The target is an HTH arsR-type domain-containing protein from the Microgenomates group.

Target sequence: MSFFLKILSEENRLRLLKELSKKENCVCDLVKSTKLSQSLISHHIADLKDFGLIKGREVGPRTYYSLTRKGQKVVQILGEVEV

Starting binder, a 68-residue minibinder: QNSSKKEKTKNFLLSLVATLIKKAKKKGKLSKEEIAKKVRELMDIFSDDVDVDEAEEALEEKLKEAEQ

Predicted complex (target, then binder):
Amino acid sequence: MSFFLKILSEENRLRLLKELSKKENCVCDLVKSTKLSQSLISHHIADLKDFGLIKGREVGPRTYYSLTRKGQKVVQILGEVEV
Amino acid sequence: QNSSKKEKTKNFLLSLVATLIKKAKKKGKLSKEEIAKKVRELMDIFSDDVDVDEAEEALEEKLKEAEQ
Repeated sequence: MSFFLKILSEENRLRLLKELSKKENCVCDLVKSTKLSQSLISHHIADLKDFGLIKGREVGPRTYYSLTRKGQKVVQILGEVEV
Repeated sequence: QNSSKKEKTKNFLLSLVATLIKKAKKKGKLSKEEIAKKVRELMDIFSDDVDVDEAEEALEEKLKEAEQ
């Protein structure tokens, strides 16, 4: 069961990367587009930052996230398979 | 702390490879050789963040699954 939940959690991180490839997003934007909870998204954002795939830009009370070049390469490689 | 981060990064890399293989098999468009090339590209992105020998062994198992 916990292994299955880890797999689903990893798929959620990939969904977030895909949304971030479309545009810069704050957490509230990602809640709307993915229907994942804010706490789950915040956890994955922390992991994606640690992996070097996303970066944050502070704008007032919000942080907007975008892909780093490393994050762009990952999304590109996975997208090439889908084409 | 660094070894924990390396293990998390290796697990994330393995999940990316699993996703890649799953999508490639669903599409039926990529040869084993082309899949191996893309797996290498993913590994290269994270090479400074993982134990390369451990990652290569785990990735080789994933590539065998792509054959079968």

Every structure and binding outcome here comes from computational prediction, and none has been measured in the laboratory.

What does K27Q do to the starting binder? It is predicted to bind about as well as its parent, meaning the best design so far. K27, in the binder's first helix, rests against the target's E82 and hydrogen-bonds to its backbone. Glutamine does both and also touches the target's V81, so the positive charge seems dispensable. The starting design remains the parent.

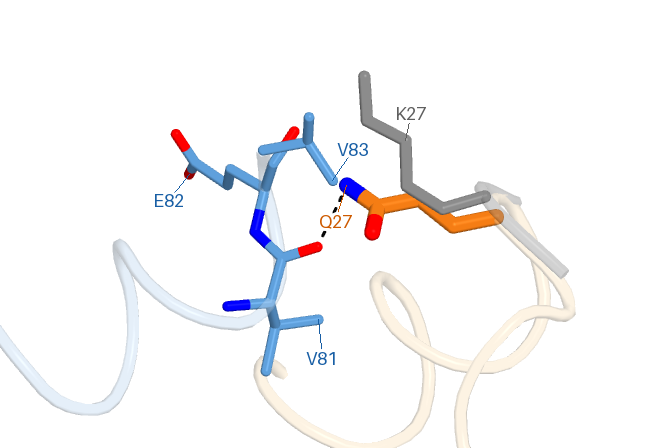
K27Q beside target V81, E82 and V83, with the old side chain in gray, the new one in orange and target residues in blue. Here and below, any dashes link polar atoms that lie close in one sampled model; the text follows the consensus of the predictions, so the two can differ.

How does F12M, in the same helix, compare? This mutant is predicted to bind worse and is dropped. The phenylalanine lies against target L14, F51 and L53, a hydrophobic patch. Methionine keeps F51 and touches R13 but loses both leucines, and binder K8 loses its salt bridge with target D47. A slim, flexible chain probably covers the patch less well than a broad ring.

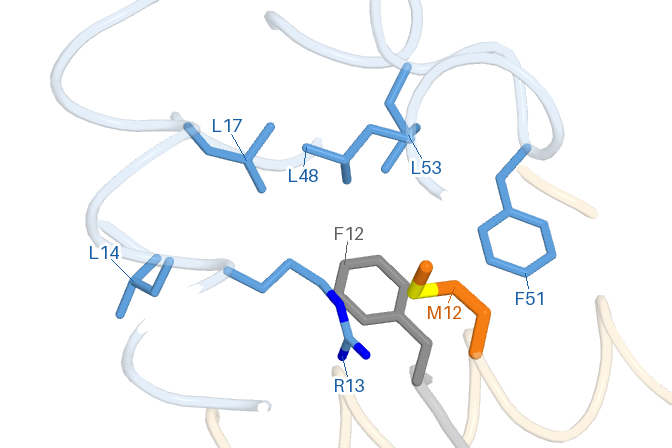
F12M with target R13, L14, L17, L48, F51 and L53.

What happens when one positive residue replaces another in K22R? The mutation is expected to enhance affinity. K22, in the first helix, only grazes target E11, whereas arginine packs against I7 and forms salt bridges with E10 and E11. Binder K23 also pairs with target E11. Arginine's longer reach and broad charged tip probably suit these neighboring glutamates, and this mutant becomes the parent.

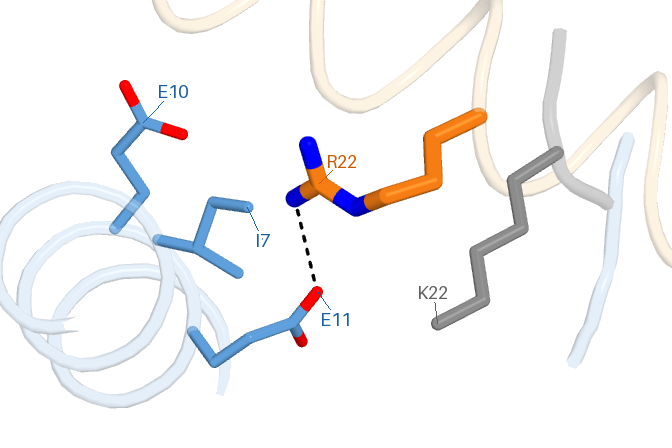
K22R with target I7, E10 and E11.

What is the effect of F46M, in the binder's second helix? It is predicted to be harmful, so F46 stays. The ring packs against target L53 and V74, while methionine makes only glancing contact with F51, L53 and K70. Both side chains are hydrophobic, which suggests that shape matters here as well as greasiness.

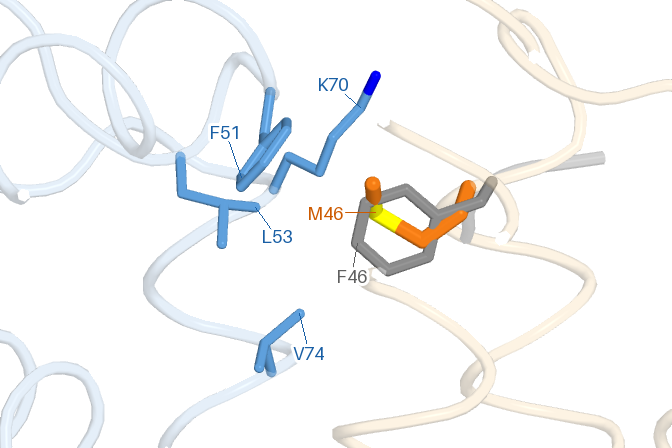
F46M with target F51, L53, K70 and V74.

How does the pair L20N+L30I fare? The mutant is predicted to bind far worse and is discarded. L20, in the first helix, sits against target L78 and V81, and the polar asparagine retains only V81. L30, in the binder's loop, also leans on target V81, but isoleucine finds no stable contact. Binder L16 loses target V74 too. Hydrophobic packing thins at several points, and the blame cannot be divided between the mutations.

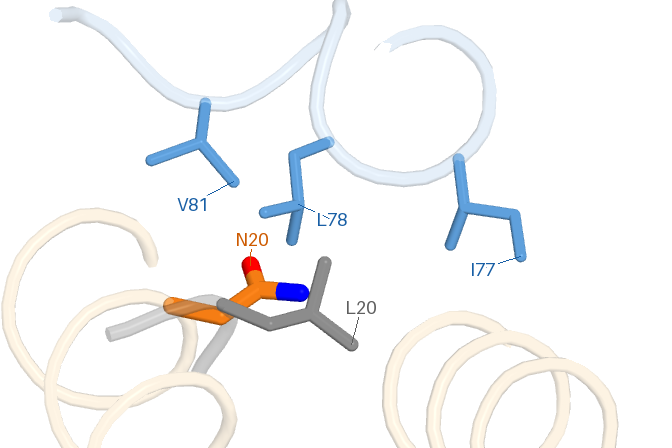
L20N with target I77, L78 and V81.

What does L20R do on its own? It is expected to reduce affinity greatly, and the parent is unchanged. Leucine has a defined seat on target L78 and V81, but the arginine mutant yields no reliable bound arrangement, so its contacts cannot be read. A long, charged side chain is plausibly a poor match for this nonpolar spot.

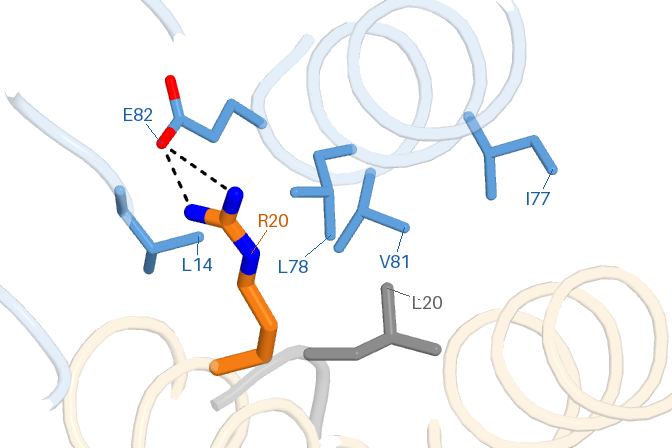
L20R with target L14, I77, L78, V81 and E82.

What follows from shortening a lysine with K27T? Predicted binding is essentially unchanged, and the mutation is not adopted. Threonine still touches target E82 but lacks the lysine's hydrogen bond to that residue's backbone. The bond apparently contributes little.

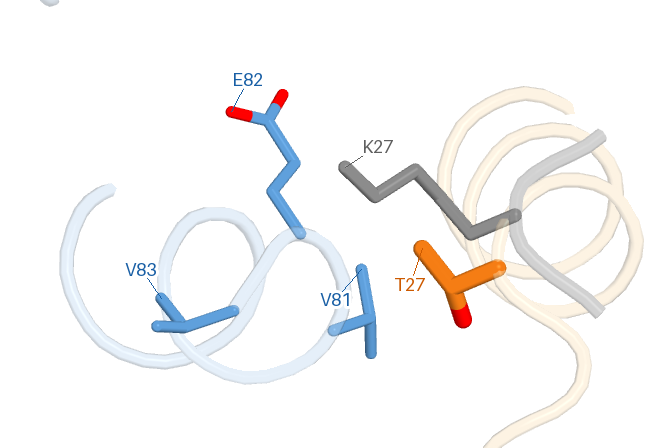
K27T with target V81, E82 and V83.

And what about a hydrophobic residue there, K27L? This mutation is predicted to be harmless, with no real gain, so K27 stays. Leucine gives up the backbone hydrogen bond and packs against target V81, E82 and V83, while binder K23 also touches V81. Charged, polar and hydrophobic residues all perform alike here, so extra contact at the very end of the target chain seems to count for little.

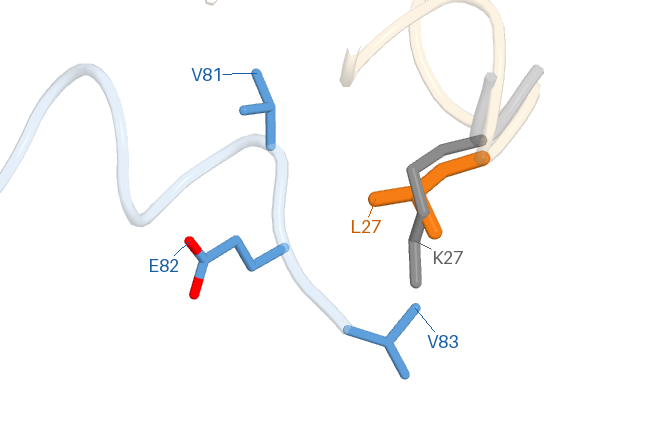
K27L with target V81, E82 and V83.

How does the second helix respond to L42A? The mutant is predicted to bind worse and is set aside. Leucine packs against target I77, which alanine can scarcely reach. Other contacts shift: binder L16 picks up target L78, for example, while binder K23 loses its salt bridge with target E11. The likeliest cost is the hydrophobic bulk removed next to I77.

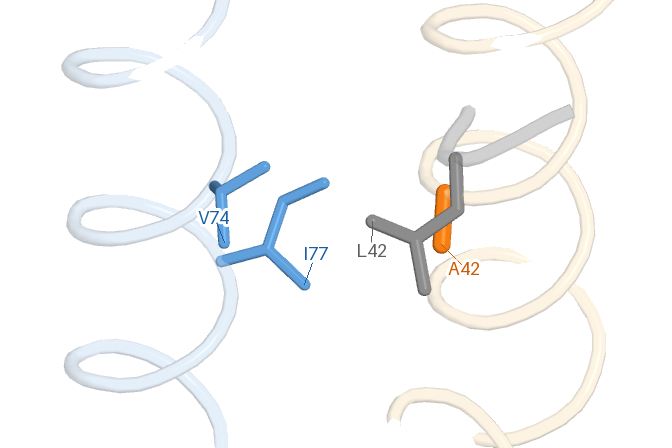
L42A with target V74 and I77.

What comes of combining K23L+I45V? The pair is expected to enhance affinity, and both mutations enter the parent. In the first helix, K23 trades its salt bridge with target E11 for leucine packing against L14 and E82. In the second, the smaller V45 keeps target K70 and K73 but no longer reaches V74. Binder T9 gains target F51, and binder S15 loses target E10. Covering the hydrophobic L14 may help, but neither mutation is tested alone, so the credit belongs to the pair.

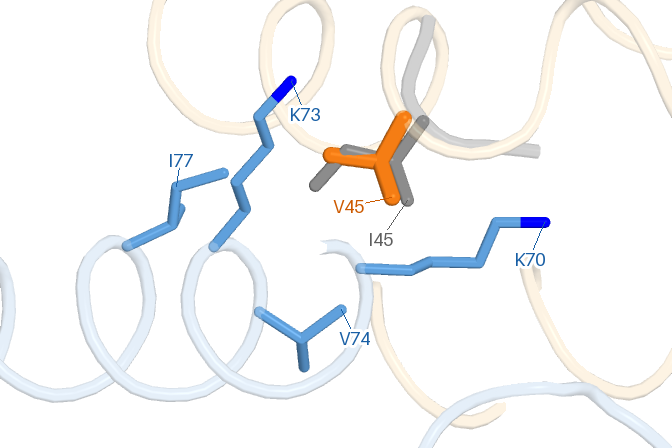
I45V with target K70, K73, V74 and I77.

What does a much longer side chain do in A18R? This mutant is predicted to bind better and takes over as the parent. Alanine, in the first helix, hardly reaches target E10. Arginine forms a salt bridge with E10 and packs against both it and K6, while binder S15 gains a backbone hydrogen bond with target R13. These additions appear to outweigh having a positive charge close to the target's K6.

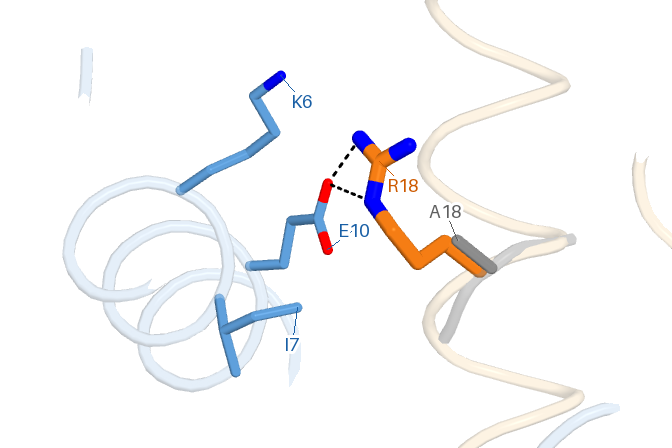
A18R with target K6, I7 and E10.

How does L20V, which keeps the position hydrophobic, compare? It is predicted to be very harmful and is not kept. Valine touches target V81 but falls short of L78. Farther along the helix, binder K5 loses its salt bridge with target D50, T9 loses target F51, and S15 loses its backbone hydrogen bond with target R13. Together with the asparagine and arginine mutants, this suggests that position 20 needs both a nonpolar surface and leucine's length and shape.

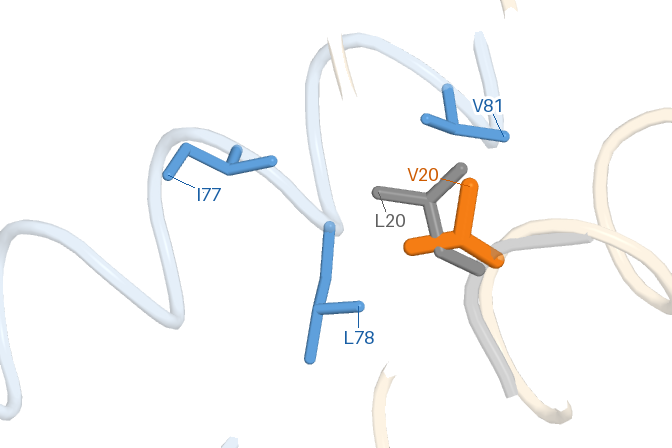
L20V with target I77, L78 and V81.

What does F46M do in the current parent? Here it is predicted to bind far worse, and F46 again stays. The ring rests on target L53, K70 and V74, of which methionine holds only K70. Binder K5 loses its links to target D50, and binder S15 swaps its backbone hydrogen bond with target R13 for a hydrogen bond to E10. In both backgrounds methionine gives up firm packing on L53 and V74, the probable source of the penalty.

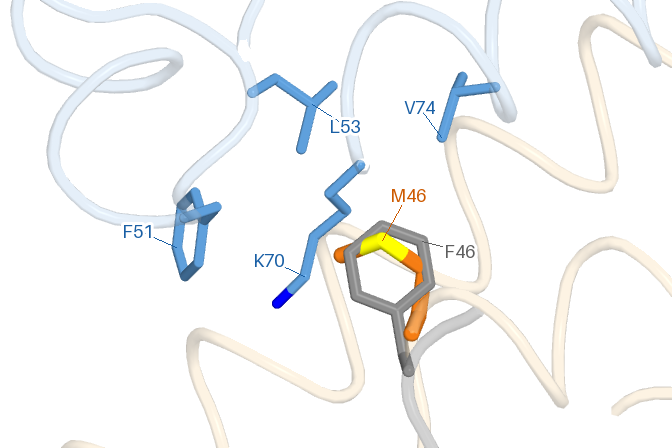
F46M with target F51, L53, K70 and V74.

What is the result of S15W, in the middle of the first helix? A large drop in affinity is expected, so the serine is retained. S15 sits against target E10 and hydrogen-bonds with R13. Tryptophan packs against both but makes no such bonds, and binder K5 and T9 lose their hold on target D50 and F51, respectively. The bulky ring may keep the helix from settling as it does with a small polar residue.

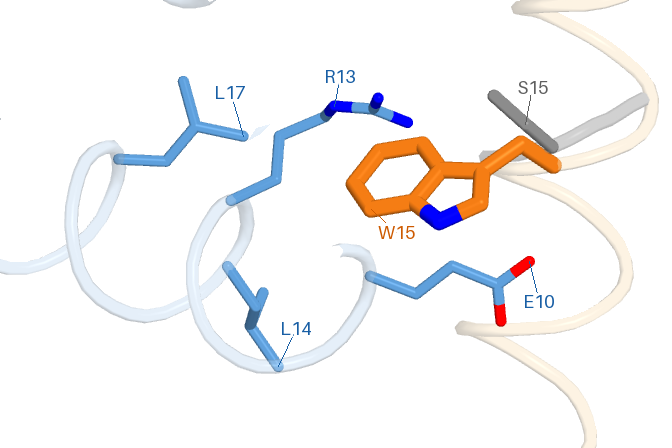
S15W with target E10, R13, L14 and L17.

How do the charge changes in E41K+D49M play out? Their combined effect on predicted binding is neutral, and neither is carried forward. E41, in the second helix, lies near the like-charged target E80, and lysine turns this into a salt bridge while still touching I77. Binder D49 gives up its salt bridge with target K70, with methionine packing on F51 instead, and binder D48 takes over the pairing with K70. Gains and losses may cancel, or each may simply be small.

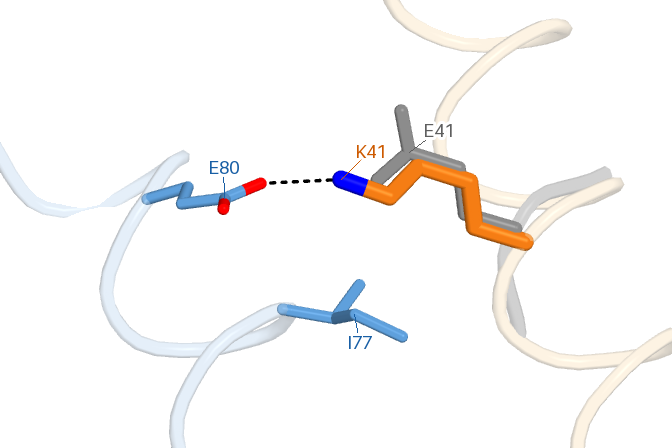
E41K with target I77 and E80.

What happens with a branched side chain in F12L? The mutant is predicted to bind much worse, leaving the parent as it is. Phenylalanine in this parent contacts target R13, F51 and L53, and leucine keeps the first two but misses L53. Binder K5 also loses target D50, and binder T9 loses target F51. Methionine misses L53 too, so the ring's ability to span this patch is probably what matters.

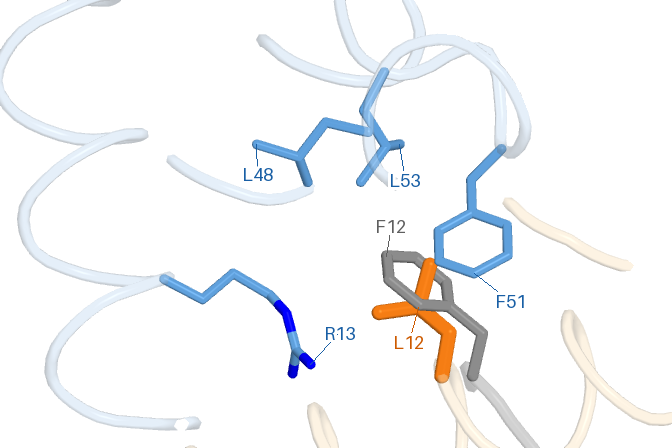
F12L with target R13, L48, F51 and L53.

What does L16N do, one turn along the first helix? It is expected to reduce affinity sharply and is discarded. Leucine packs against target V74, whereas asparagine merely brushes R13, V74 and L78. The salt bridge from binder K5 to target D50 disappears, as does the backbone hydrogen bond between binder S15 and target R13. A short polar amide likely cannot replace leucine's packing on this hydrophobic face.

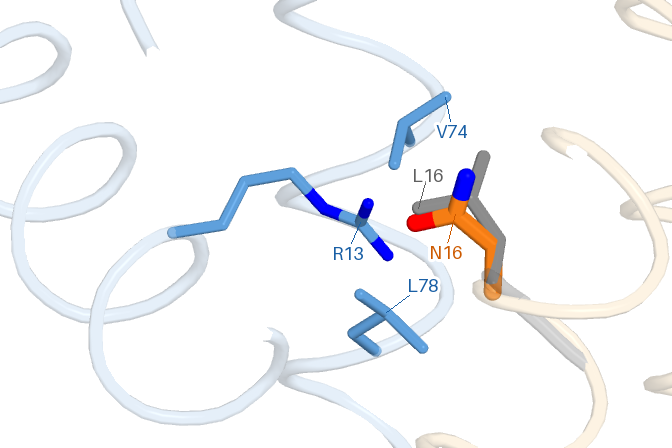
L16N with target R13, V74 and L78.

How does R18E+K29V compare with the parent? It is predicted to bind far worse, and neither mutation is kept. Glutamate reverses the charge pattern at position 18, pairing with target K6 but placing a negative charge beside E10, the arginine's former partner. Binder R22 also loses its salt bridge with target E11. In the loop, K29 only skims target V83, and valine has no lasting contact. The charge reversal is the likelier cause, although the pair does not isolate it.

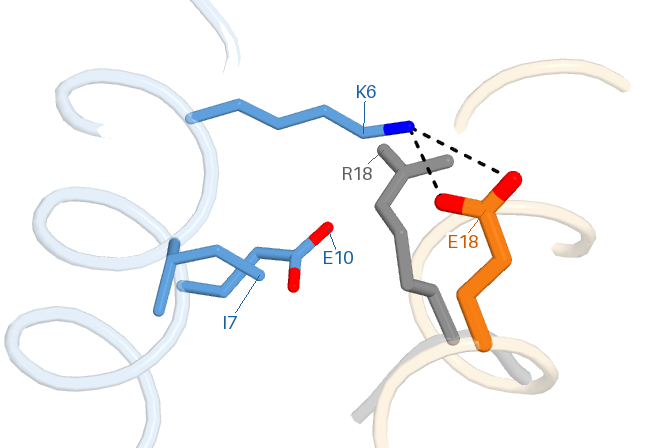
R18E with target K6, I7 and E10.

What is the effect of L16V? It is predicted to be strongly harmful, so L16 stays. Valine loses leucine's contact with target V74 and only grazes L78. Binder K8 and T9 both come away from target F51, and the salt bridge with target D50 passes from binder K5 to K8. Since neither valine nor asparagine packs firmly on V74, leucine's reach seems to matter as well as its nonpolar character.

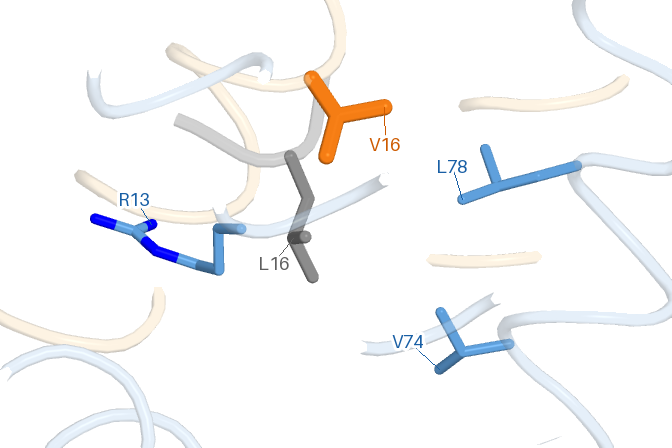
L16V with target R13, V74 and L78.

The best design overall carries A18R+K22R+K23L+I45V. It is predicted to bind far better than the starting design, and its interface is modelled with confidence.

Final sequence: QNSSKKEKTKNFLLSLVRTLIRLAKKKGKLSKEEIAKKVRELMDVFSDDVDVDEAEEALEEKLKEAEQ

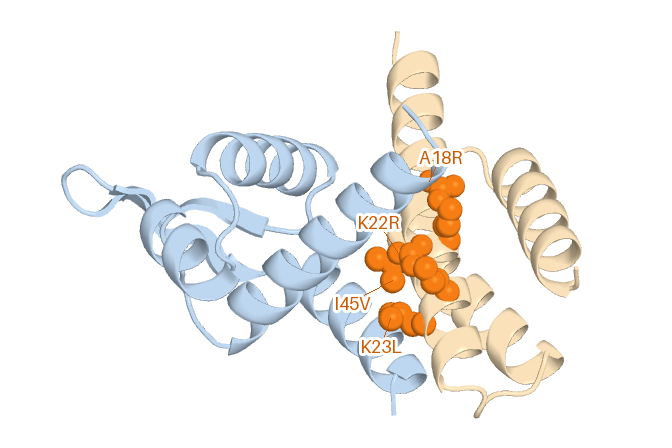
The whole final complex, with the target in pale blue, the binder in pale orange and the side chains that differ from the start as orange spheres.

For this target, the predictions favor a hydrophobic center with closely fitted side chains. The binder does best with phenylalanine at 12, against target F51 and L53, and at 46, against target L53 and V74. Leucine is favored at 16 against target V74, at 20 against target L78 and V81, and at 42 against target V74 and I77.

Beside that center, the predictions favor arginine at binder positions 18 and 22, facing the acidic pair E10 and E11 on the target, and a small hydrogen-bonding serine at 15, next to target R13. Binder L23 and V45 are favored as a pair, with their separate contributions unknown. Position 27 accepts varied chemistry without a predicted gain, and E41K+D49M likewise makes little difference.

The changes to avoid, according to the predictions, are replacing either phenylalanine with a slimmer nonaromatic residue, shortening the central leucines, putting polar or charged groups at 16 or 20, crowding position 15 and, probably, placing a negative charge at 18 beside the target's E10.